Designing an antibody Fv against mouse ephrin-A5

The target is the receptor-binding domain of mouse ephrin-A5: ADRYAVYWNSSNPRFQRGDYHIDVCINDYLDVFCPHYEDSVPEDKTERYVLYMVNFDGYSACDHTSKGFKRWECNRPHSPNGPLKFSEKFQLFTPFSLGFEFRPGREYFYISSAIPDNGRRSCLKLKVFVRPTN

The starting Fv, numbered sequentially along each chain: VH: EVQLVQSGAEVKKPGASVKVSCKASGYFKDEFRMHWVRQAPGQGLEWIGGISFYTGKAIYRRKFQGRVTMTADTSTSTVYMELSSLRSEDTAVYYCARAGFNELAYWGQGTLVTVSS VL: DVQVTQSPSSLSASVGDRVTITCRSSQSLLNDLGRNLLSWYLHKPGKAPQLLIYEASNRASGVPDRFSGSGSGTDFTLTISSLQPEDFATYYCMQGLELPVTFGQGTKVEIK

Predicted complex (target, then binder):
């Protein structure tokens, strides 16, 4: 199984083009790394985000409202153990969880909103394509 | 927004069957597994089973194996639970719920099933 | 099967009180991604259960910040920092690690 690292911050050039995507197989992993700063950086100068999984309309408009659900919060910019890390496994079905089933051949979308919301949308977005099974 | 709307209350005699429906609306309908949970009078919450819209496969709590059948109709976004050989202890409110990743995030309004002679 | 046990089974409290409910699992609820698969629900008679906390510590959308969850492994806590009139209800923990899904027996929070 492969792992894909995504560093979720505005200085990542992959986000700056607005077309960041990854292609994964079933049972691959996504690792999202939150922004992280030295203790000397004031919190109001740090990037903090709520990350959402959204449908295509939410991805296209960069708007999670009624188009998806909260997945993760990047809200500890000074965590003593380094950046918060959130992982996703692209599994089809698990008899051991309640869960969400990623379906082969489908696209899934992640967006973020800034904390605090200053009246402007800050949009970093990621598209994930789950390859068809053979 | 996600909504789960269940069929209405049922009154049944012992030995009969009941089929409860749950229609889902909202985003990501077929990626989320649907579950059934019941609460008998004066009791806590009890999971009955769950079903995948994608595979159509269901998993049941062992206590209900052989008496419960869950089916899904993806074209109408509806799941069904049928419980057979009803007993008085099957009197309960039956809830459908749509999972998030590891939790039951959205719940239907409940369907009261009463089993009495 | 994984069993979860709540304590206390009931409590009486006044508006403004800090309320703490515990949930203990018969085995660790930490999965292979480092998540604790324990969730908390509020249930009032005649209403559907409502998700409050997922993955031990994350508030669901629309849940007031007076609700918080903590704990890891086998021991988990739901805290209501300042009880409000609408918070008098029965609370359930639930493990989502493996099937069958199991709930705690419930904690009824009543007006003192």
């Amino acid at each position: 199984a492969d792992r894909y690292a995504v560093y979720w911050n505005s200085s990542n050039p992959r986000f700056q083009r607005g077309d960041y995507h990854i292609d994964v197989c079933i049972n691959d992993y996504l690792d999202v790394f939150c922004p992280h700063y030295e203790d000397s950086v004031p919190e109001d100068k740090t990037e903090r985000y709520v990350l959402y999984m959204v449908n295509f309309d939410g991805y296209s408009a960069c708007d999670h409202t009624s188009k998806g659900f909260k997945r993760w919060e990047c809200n500890r910019p000074h965590s003593p153990n380094g950046p918060l890390k959130f992982s996703e496994k692209f599994q089809l079905f698990t008899p051991f969880s309640l869960g969400f089933e990623f379906r082969p051949g489908r696209e899934y979308f992640y967006i973020s909103s800034a904390i605090p919301d200053n009246g402007r949308r800050s949009c970093l977005k990621l598209k994930v394509f789950v390859r068809p099974t053979n | 927004e996600v909504q789960l709307v269940q069929s209405g209350a049922e009154v049944k005699k012992p030995g009969a069957s009941v089929k409860v429906s749950c229609k889902a609306s909202g985003y990501f309908k077929d990626e989320f597994r649907m579950h059934w949970v019941r609460q008998a009078p004066g009791q806590g919450l009890e999971w009955i089973g769950g079903i995948s819209f994608y595979t159509g496969k269901a998993i049941y709590r062992r206590k209900f194996q052989g008496r419960v059948t869950m089916t899904a109709d993806t074209s109408t976004s509806t799941v069904y639970m049928e419980l057979s050989s009803l007993r008085s202890e099957d009197t309960a409110v039956y809830y459908c719920a749509r999972a998030g990743f590891n939790e039951l995030a959205y719940w239907g309004q409940g369907t009261l099933v009463t089993v009495s002679s | 099967d994984v069993q979860v046990t709540q304590s206390p089974s009931s409590l009486s409290a006044s508006v403004g009180d800090r309320v703490t409910i515990t949930c203990r699992s018969s085995q660790s609820l930490l999965n292979d991604l480092g998540r604790n698969l324990l969730s908390w629900y509020l249930h009032k008679p005649g209403k559907a259960p409502q998700l409050l906390i997922y993955e031990a510590s994350n508030r669901a959308s629309g849940v007031p910040d007076r609700f918080s969850g903590s704990g890891s492994g086998t021991d988990f806590t739901l805290t209501i920092s300042s009880l409000q009139p609408e918070d008098f209800a029965t609370y359930y923990c639930m493990q989502g690690l493996e099937l069958p899904v199991t709930f705690g027996q419930g904690t009824k929070v009543e007006i003192k």

All structures and binding outcomes here are computed predictions, and none is an experimental measurement.

1. Once heavy Glu31Asp/Arg33Ala and light Glu98Lys are in place, the Fv is predicted to bind more loosely. In CDR-H1, Asp31 keeps the salt bridge to target Arg106 but seems too short to hydrogen-bond to target Tyr108. Heavy Ala33 gives up the arginine's hydrogen bonds to the target backbone at Thr94 and Ser97, while light Glu98 had little contact to lose. Either heavy change could be responsible, and the starting Fv remains the working design.

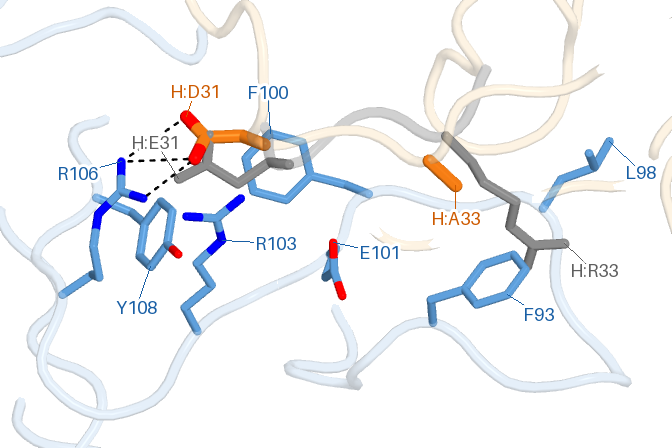
Heavy Glu31Asp/Arg33Ala near target Phe93, Leu98, Arg106 and Tyr108, with old side chains gray, new ones orange and target residues blue. The close-ups each come from a single predicted structure, whose polar contacts are dashed; the text follows the consensus of the predictions, so the two can differ.

2. Heavy Phe32Arg/Arg33Tyr/Gly100His: a far worse predicted binder, which is discarded. No reliable pose emerges, so we can only reason from what is removed. Heavy Phe32 lies against target Phe69 and Phe100, an unwelcoming place for a charge, and heavy Gly100 makes a backbone hydrogen bond with target Phe100, where a histidine may not fit.

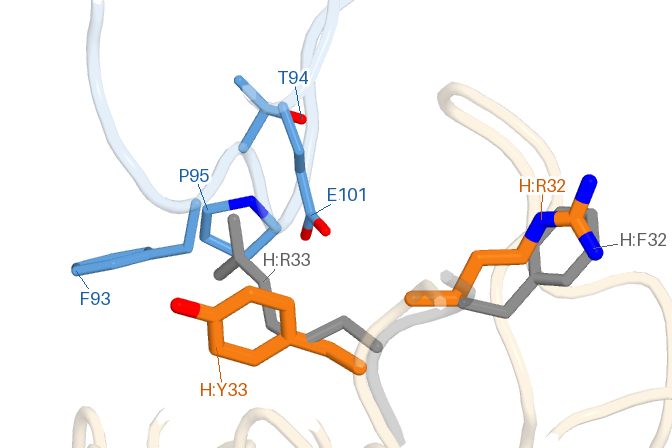
Heavy Phe32Arg/Arg33Tyr near target Phe93, Thr94, Pro95 and Glu101, with the old binder laid onto the new pose.

3. Swap in heavy Phe28Val/Glu31Ile/Ala99Leu and the Fv ends up a much weaker binder in the model, with no trustworthy placement. The changes shrink a side chain nestled against target Met53, Val54, Phe69 and Phe100, remove an acid paired with target Arg106, and add bulk beside target Leu98. Any could do harm, and none is kept.

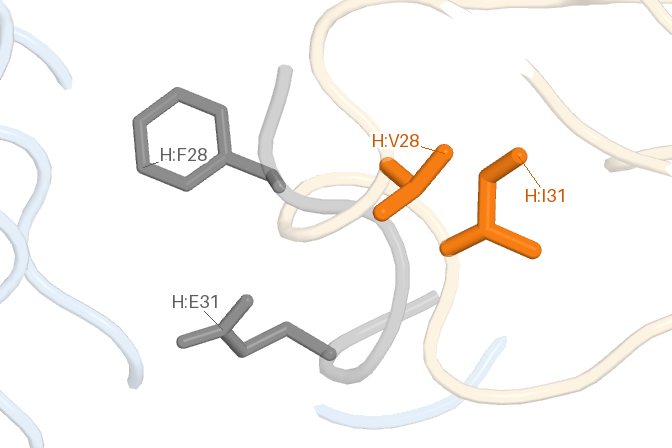
Heavy Phe28Val/Glu31Ile, with the old binder laid onto the new pose and no target residue close enough to draw.

4. With heavy Arg33Ala and light Leu97Tyr/Glu98Lys installed, the Fv is expected to bind more loosely. Heavy Ala33 still meets target Phe93 and Gly99 but loses target Thr94, Ser97 and Leu98. The two CDR-L3 changes offer no firm contact in return, and heavy Asp30 loses its salt bridge to target Arg106. The working design stands.

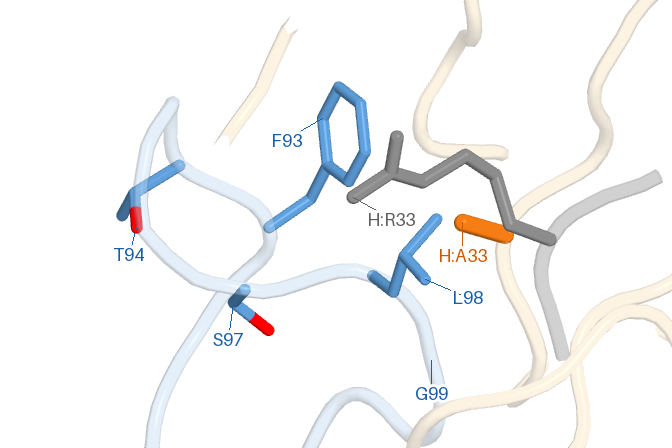
Heavy Arg33Ala beside target Phe93, Thr94, Ser97, Leu98 and Gly99.

5. Heavy Ala105Leu with light Val101Tyr: a far worse binder by prediction, and the candidate is dropped. Beforehand, heavy Ala105 in CDR-H3 has no stable contact and light Val101 in CDR-L3 only grazes target Leu98. Two larger side chains might crowd the loops in this background, but without a dependable pose the contacts cannot explain the loss.

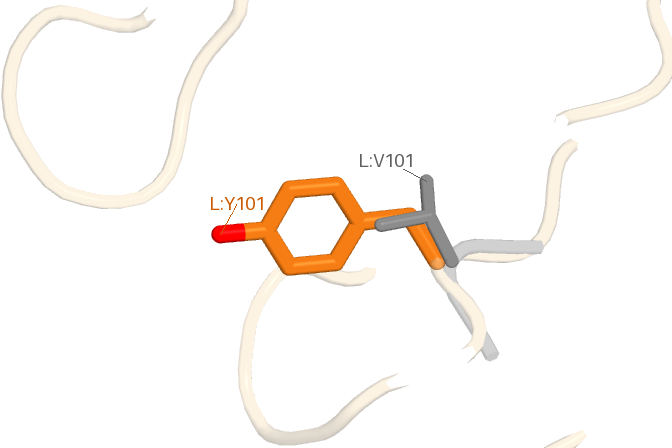
Light Val101Tyr, with the old binder superposed on the new pose and no target residue near enough to show.

6. Introduce heavy Asn102Asp and light Asp32Glu/Glu98Lys and the Fv is predicted to bind much like the working design, which stays. The longer light Glu32 reaches target Lys89 for a salt bridge, while the other two changes make no firm contact. Meanwhile heavy Phe28 slips off target Met53, Val54 and Phe69, so gain and loss may cancel.

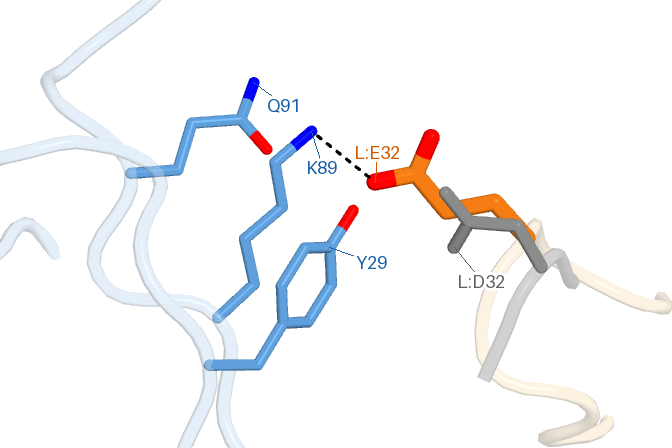
Light Asp32Glu with target Tyr29, Lys89 and Gln91.

7. Once heavy Ala105Leu and light Asn58Trp are in place, the Fv is predicted to bind slightly more tightly. Two idle positions now engage: heavy Leu105 rests on target Phe69, and light Trp58 in CDR-L2 lies against target Glu73 and Phe86. Both plausibly bury more surface, though their shares cannot be separated. This candidate becomes the working design.

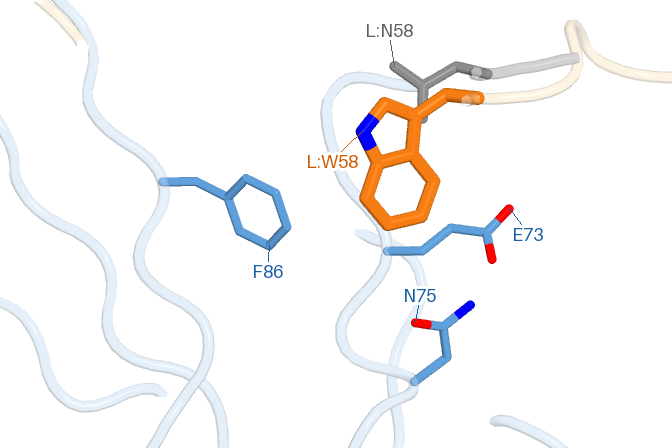
Light Asn58Trp with target Glu73, Asn75 and Phe86.

8. Heavy Ala99Thr with light Trp58Asn/Leu99Lys: essentially no change in predicted binding, and nothing is carried forward. Heavy Thr99 adds target Gly99 to its contact with Leu98, and light Lys99 still leans on target Phe96. The tryptophan's contacts and two CDR-H3 backbone hydrogen bonds disappear, perhaps offset by new packing, such as heavy Lys29 on target Phe100.

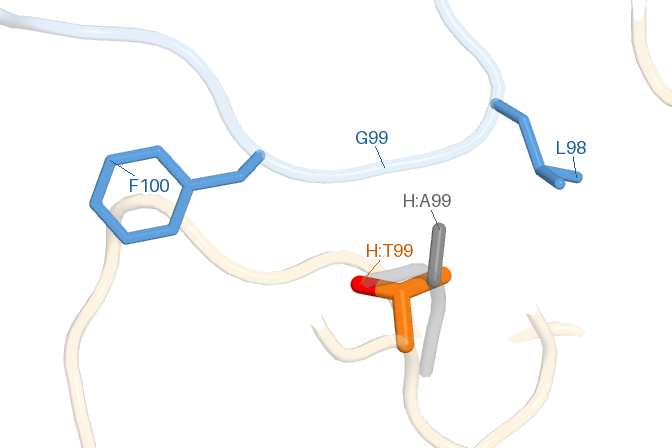
Heavy Ala99Thr beside target Leu98, Gly99 and Phe100.

9. Swap in heavy Thr55Ser/Glu103Tyr and light Glu98Lys and the Fv ends up a slightly stronger binder in the model. The contacts hardly say why. Heavy Ser55 eases away from target Phe93, heavy Tyr103 only brushes target Phe69, Lys70 and Leu98, and light Lys98 has no lasting partner. All three changes pass into the working design.

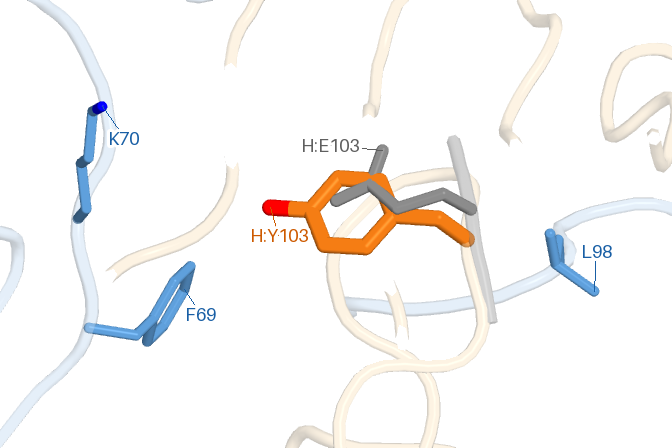
Heavy Glu103Tyr near target Phe69, Lys70 and Leu98.

10. With heavy Arg33Ala/Leu105Ala and light Asn31Asp installed, the Fv is expected to bind more loosely. Heavy Ala33 trades hydrogen bonds to target Thr94 and Ser97 for a backbone bond to Gly99, and heavy Ala105 no longer reaches target Phe69. Light residue 31 stays out of contact. Trimming two engaged side chains is the likely cost, and the candidate is set aside.

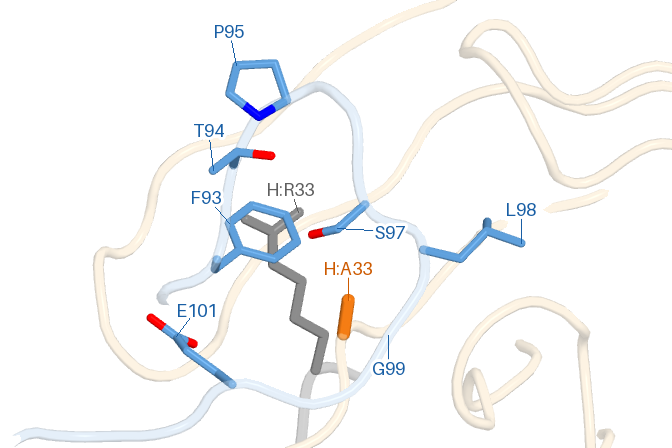
Heavy Arg33Ala against the target loop, including Phe93, Thr94, Ser97 and Gly99.

11. Heavy Arg33Ala with light Leu97Tyr/Val101Tyr: a worse predicted binder, also set aside. Heavy Ala33 settles against target Leu98 and Gly99, but the two tyrosines merely skim the target's Phe96 to Leu98 stretch, apparently too little to replace the arginine's hydrogen bonds. Heavy Asp30 and Glu31 also lose their respective holds on target Arg106 and Tyr108.

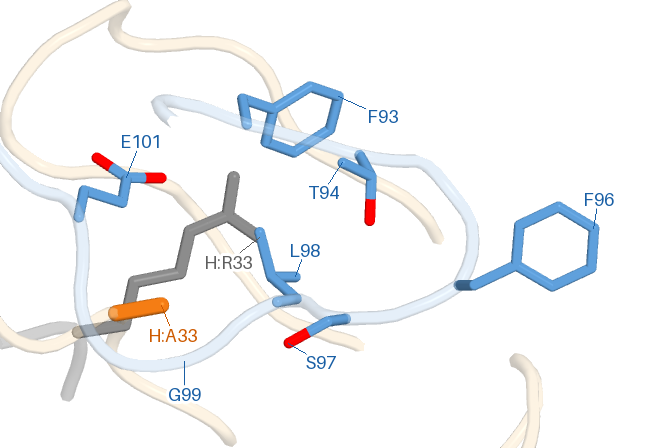
Heavy Arg33Ala with target Phe93, Phe96, Ser97, Leu98 and Gly99.

12. Put in heavy Arg33Ala and light Val101Tyr and the Fv comes out a slightly weaker binder in the model, so the working design holds. Light Tyr101 now hydrogen-bonds to the backbone of target Ser97, a former partner of the arginine, though the same contacts with target Arg106 and Tyr108 are lost. Candidate 11 differs only by light Leu97Tyr, which therefore looks mildly harmful in this setting.

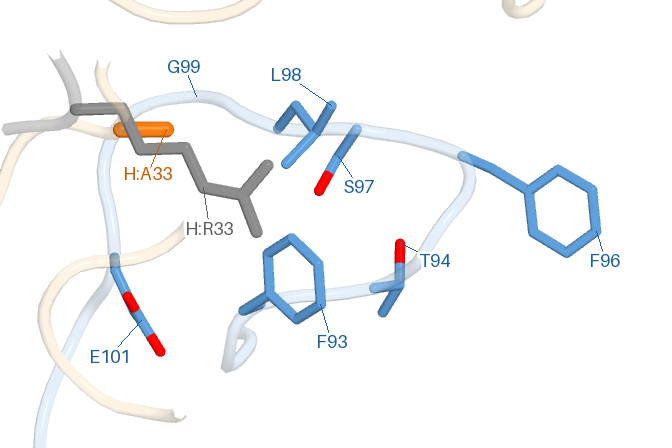
Heavy Arg33Ala near target Thr94, Ser97, Leu98 and Gly99.

13. Once light Leu97Tyr/Val101Tyr is in place, the Fv is predicted to bind more loosely. Light Tyr101 hydrogen-bonds to the target backbone at Phe96, Ser97 and Leu98, with heavy Arg33 gripping the same loop. However, heavy Ile59 comes off target Pro95 and light Leu99 off target Phe96, which light Tyr97 only grazes. The extra hydrogen bonds may not repay the lost packing, and the pair is not kept.

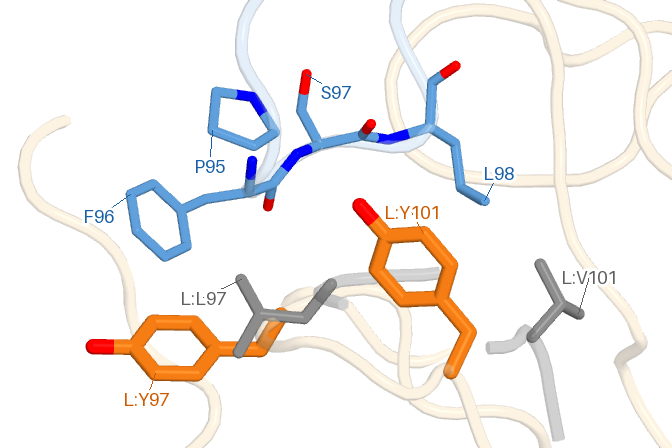
Light Leu97Tyr/Val101Tyr beside target Pro95, Phe96, Ser97 and Leu98.

14. Heavy Lys29Leu/Arg33Ala: a worse binder by prediction, leaving the working design unchanged. Heavy residue 29 has no stable contact in either form, and heavy Ala33 offers only a backbone bond to target Gly99. Heavy His35, Gly100 and Phe101 all lose hydrogen bonds to the target backbone between Leu98 and Phe100, suggesting that the whole segment is less well seated.

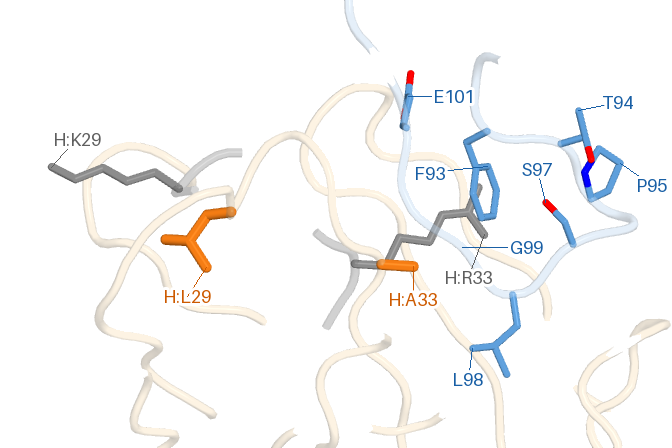
Heavy Lys29Leu/Arg33Ala with target Phe93, Ser97, Leu98, Gly99 and Glu101.

15. Swap in heavy Arg33Ala/Met34Gly and light Leu97Tyr and predicted binding ends up about level with the working design, which is retained. The arginine's hydrogen bonds go, but light Tyr97 rests on target Phe96, and heavy Tyr54 picks up target Leu92 and Pro104. Heavy residue 34 has no steady target contact before or after, so any compensation from it would be indirect.

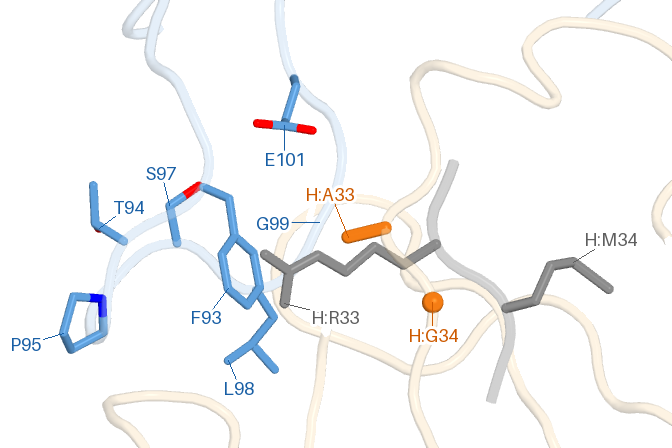
Heavy Arg33Ala/Met34Gly near target Phe93, Pro95, Leu98 and Gly99.

16. With heavy Arg33Ala/Met34Gly and light Val101Tyr installed, the Fv is predicted to bind more tightly, and this becomes the working design. Heavy Ala33 lies against target Leu98 and Gly99, while light Tyr101 takes over the hydrogen bond to target Ser97. Candidate 12 lacks only heavy Met34Gly, so the glycine turns a slight loss into a clear gain without itself contacting the target. It may let CDR-H1 settle differently, since heavy Glu31 now keeps target Tyr108 and heavy Phe28 reaches it too.

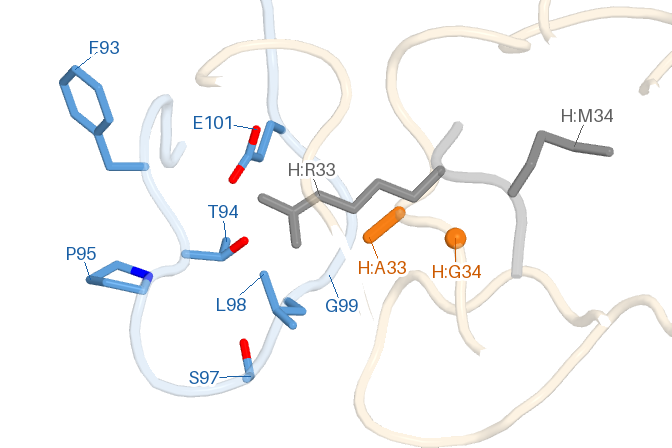
Heavy Arg33Ala/Met34Gly beside target Thr94, Ser97, Leu98 and Gly99.

17. Light Trp58Asn/Tyr101Trp: a far worse predicted binder, with no credible pose, and it is discarded. In the working design light Trp58 covers target Glu73, Arg76, Leu84 and Phe86, more than an asparagine could span. A tryptophan at light 101 is bulkier than tyrosine and lacks the hydroxyl that presumably bonds to target Ser97. Both changes may contribute.

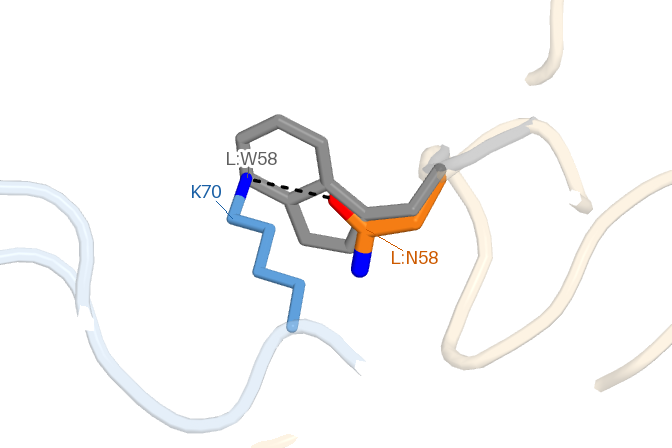
Light Trp58Asn near target Lys70, with the old binder laid onto the new pose.

18. Bring in heavy Gly100Ala/Asn102Pro and light Trp58Asn and the Fv ends up a much weaker binder in the model. Light Asn58 retains only a glancing contact with target Glu73. Heavy Ala100 touches target Phe100 where glycine made a backbone hydrogen bond, and heavy Pro102 meets target Ser97. Candidate 8 tolerates losing the tryptophan, albeit in another background, so strain in CDR-H3 may share the blame. None is kept.

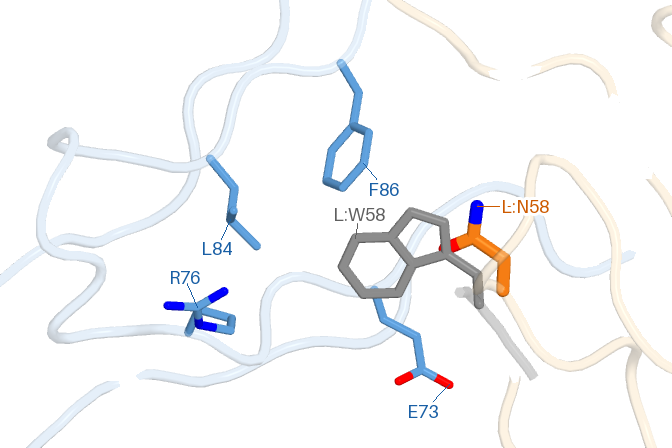
Light Trp58Asn with target Glu73, Arg76, Leu84 and Phe86.

19. Once heavy Phe32Leu and light Ser61Ala/Tyr101Thr are in place, the Fv is expected to bind more loosely. Heavy Leu32 keeps target Phe100 but loses Phe69, and light Thr101 touches target Leu98 without bonding to Ser97. Light Ser61 had only faint contacts to give up. Heavy Ala33 and His35 also lose interactions with target Leu98, suggesting a poorer fit around that loop, and the working design stands.

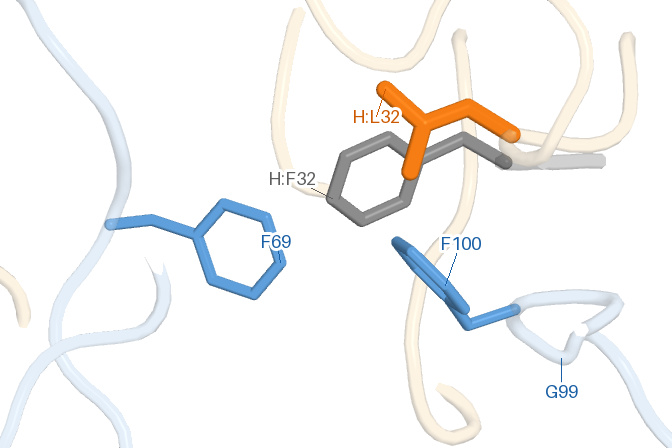
Heavy Phe32Leu beside target Phe69, Gly99 and Phe100.

The best design overall is candidate 16, predicted to bind far better than the start, with a confidently modelled interface. It carries heavy Arg33Ala/Met34Gly/Thr55Ser/Glu103Tyr/Ala105Leu and light Asn58Trp/Glu98Lys/Val101Tyr.

Its sequence: VH: EVQLVQSGAEVKKPGASVKVSCKASGYFKDEFAGHWVRQAPGQGLEWIGGISFYSGKAIYRRKFQGRVTMTADTSTSTVYMELSSLRSEDTAVYYCARAGFNYLLYWGQGTLVTVSS VL: DVQVTQSPSSLSASVGDRVTITCRSSQSLLNDLGRNLLSWYLHKPGKAPQLLIYEASWRASGVPDRFSGSGSGTDFTLTISSLQPEDFATYYCMQGLKLPYTFGQGTKVEIK

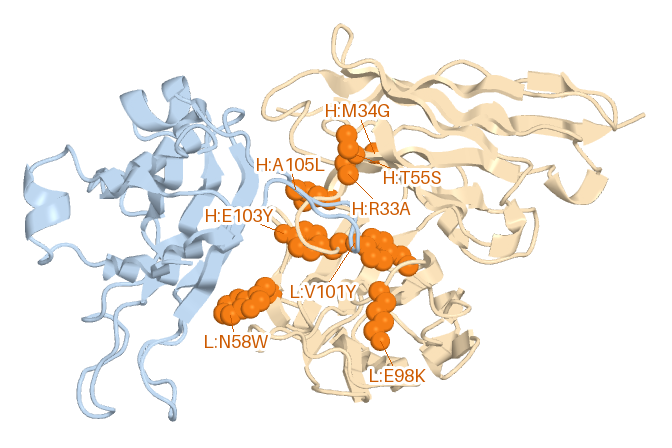
The whole final complex, with the target pale blue, the binder pale orange and side chains that differ from the start as orange spheres.

The predictions favor a binder that covers the hydrophobic patch around target Phe69 and Phe100 with aromatic rings at heavy 28, 32 and 101, joined by a leucine at heavy 105. Beside that patch, glutamate at heavy 31 has the charge and length to engage target Arg106 and Tyr108. A tryptophan at light 58 extends the interface over target Glu73, Arg76, Leu84 and Phe86. Most of these preferences are inferred from changes made in groups.

The target loop from Phe93 to Glu101 calls for backbone hydrogen bonds and close packing, supplied in part by histidine at heavy 35, glycine at heavy 100 and leucine at light 99. Arginine at heavy 33 serves this loop well, but the models prefer alanine there when it comes with both glycine at heavy 34 and tyrosine at light 101. They disfavor removing that arginine while heavy Met34 remains, or adding that tyrosine without the two small heavy residues. They also argue against combinations that shrink or charge the CDR-H1 phenylalanines, replace heavy Glu31, or crowd and stiffen CDR-H3 around heavy Gly100.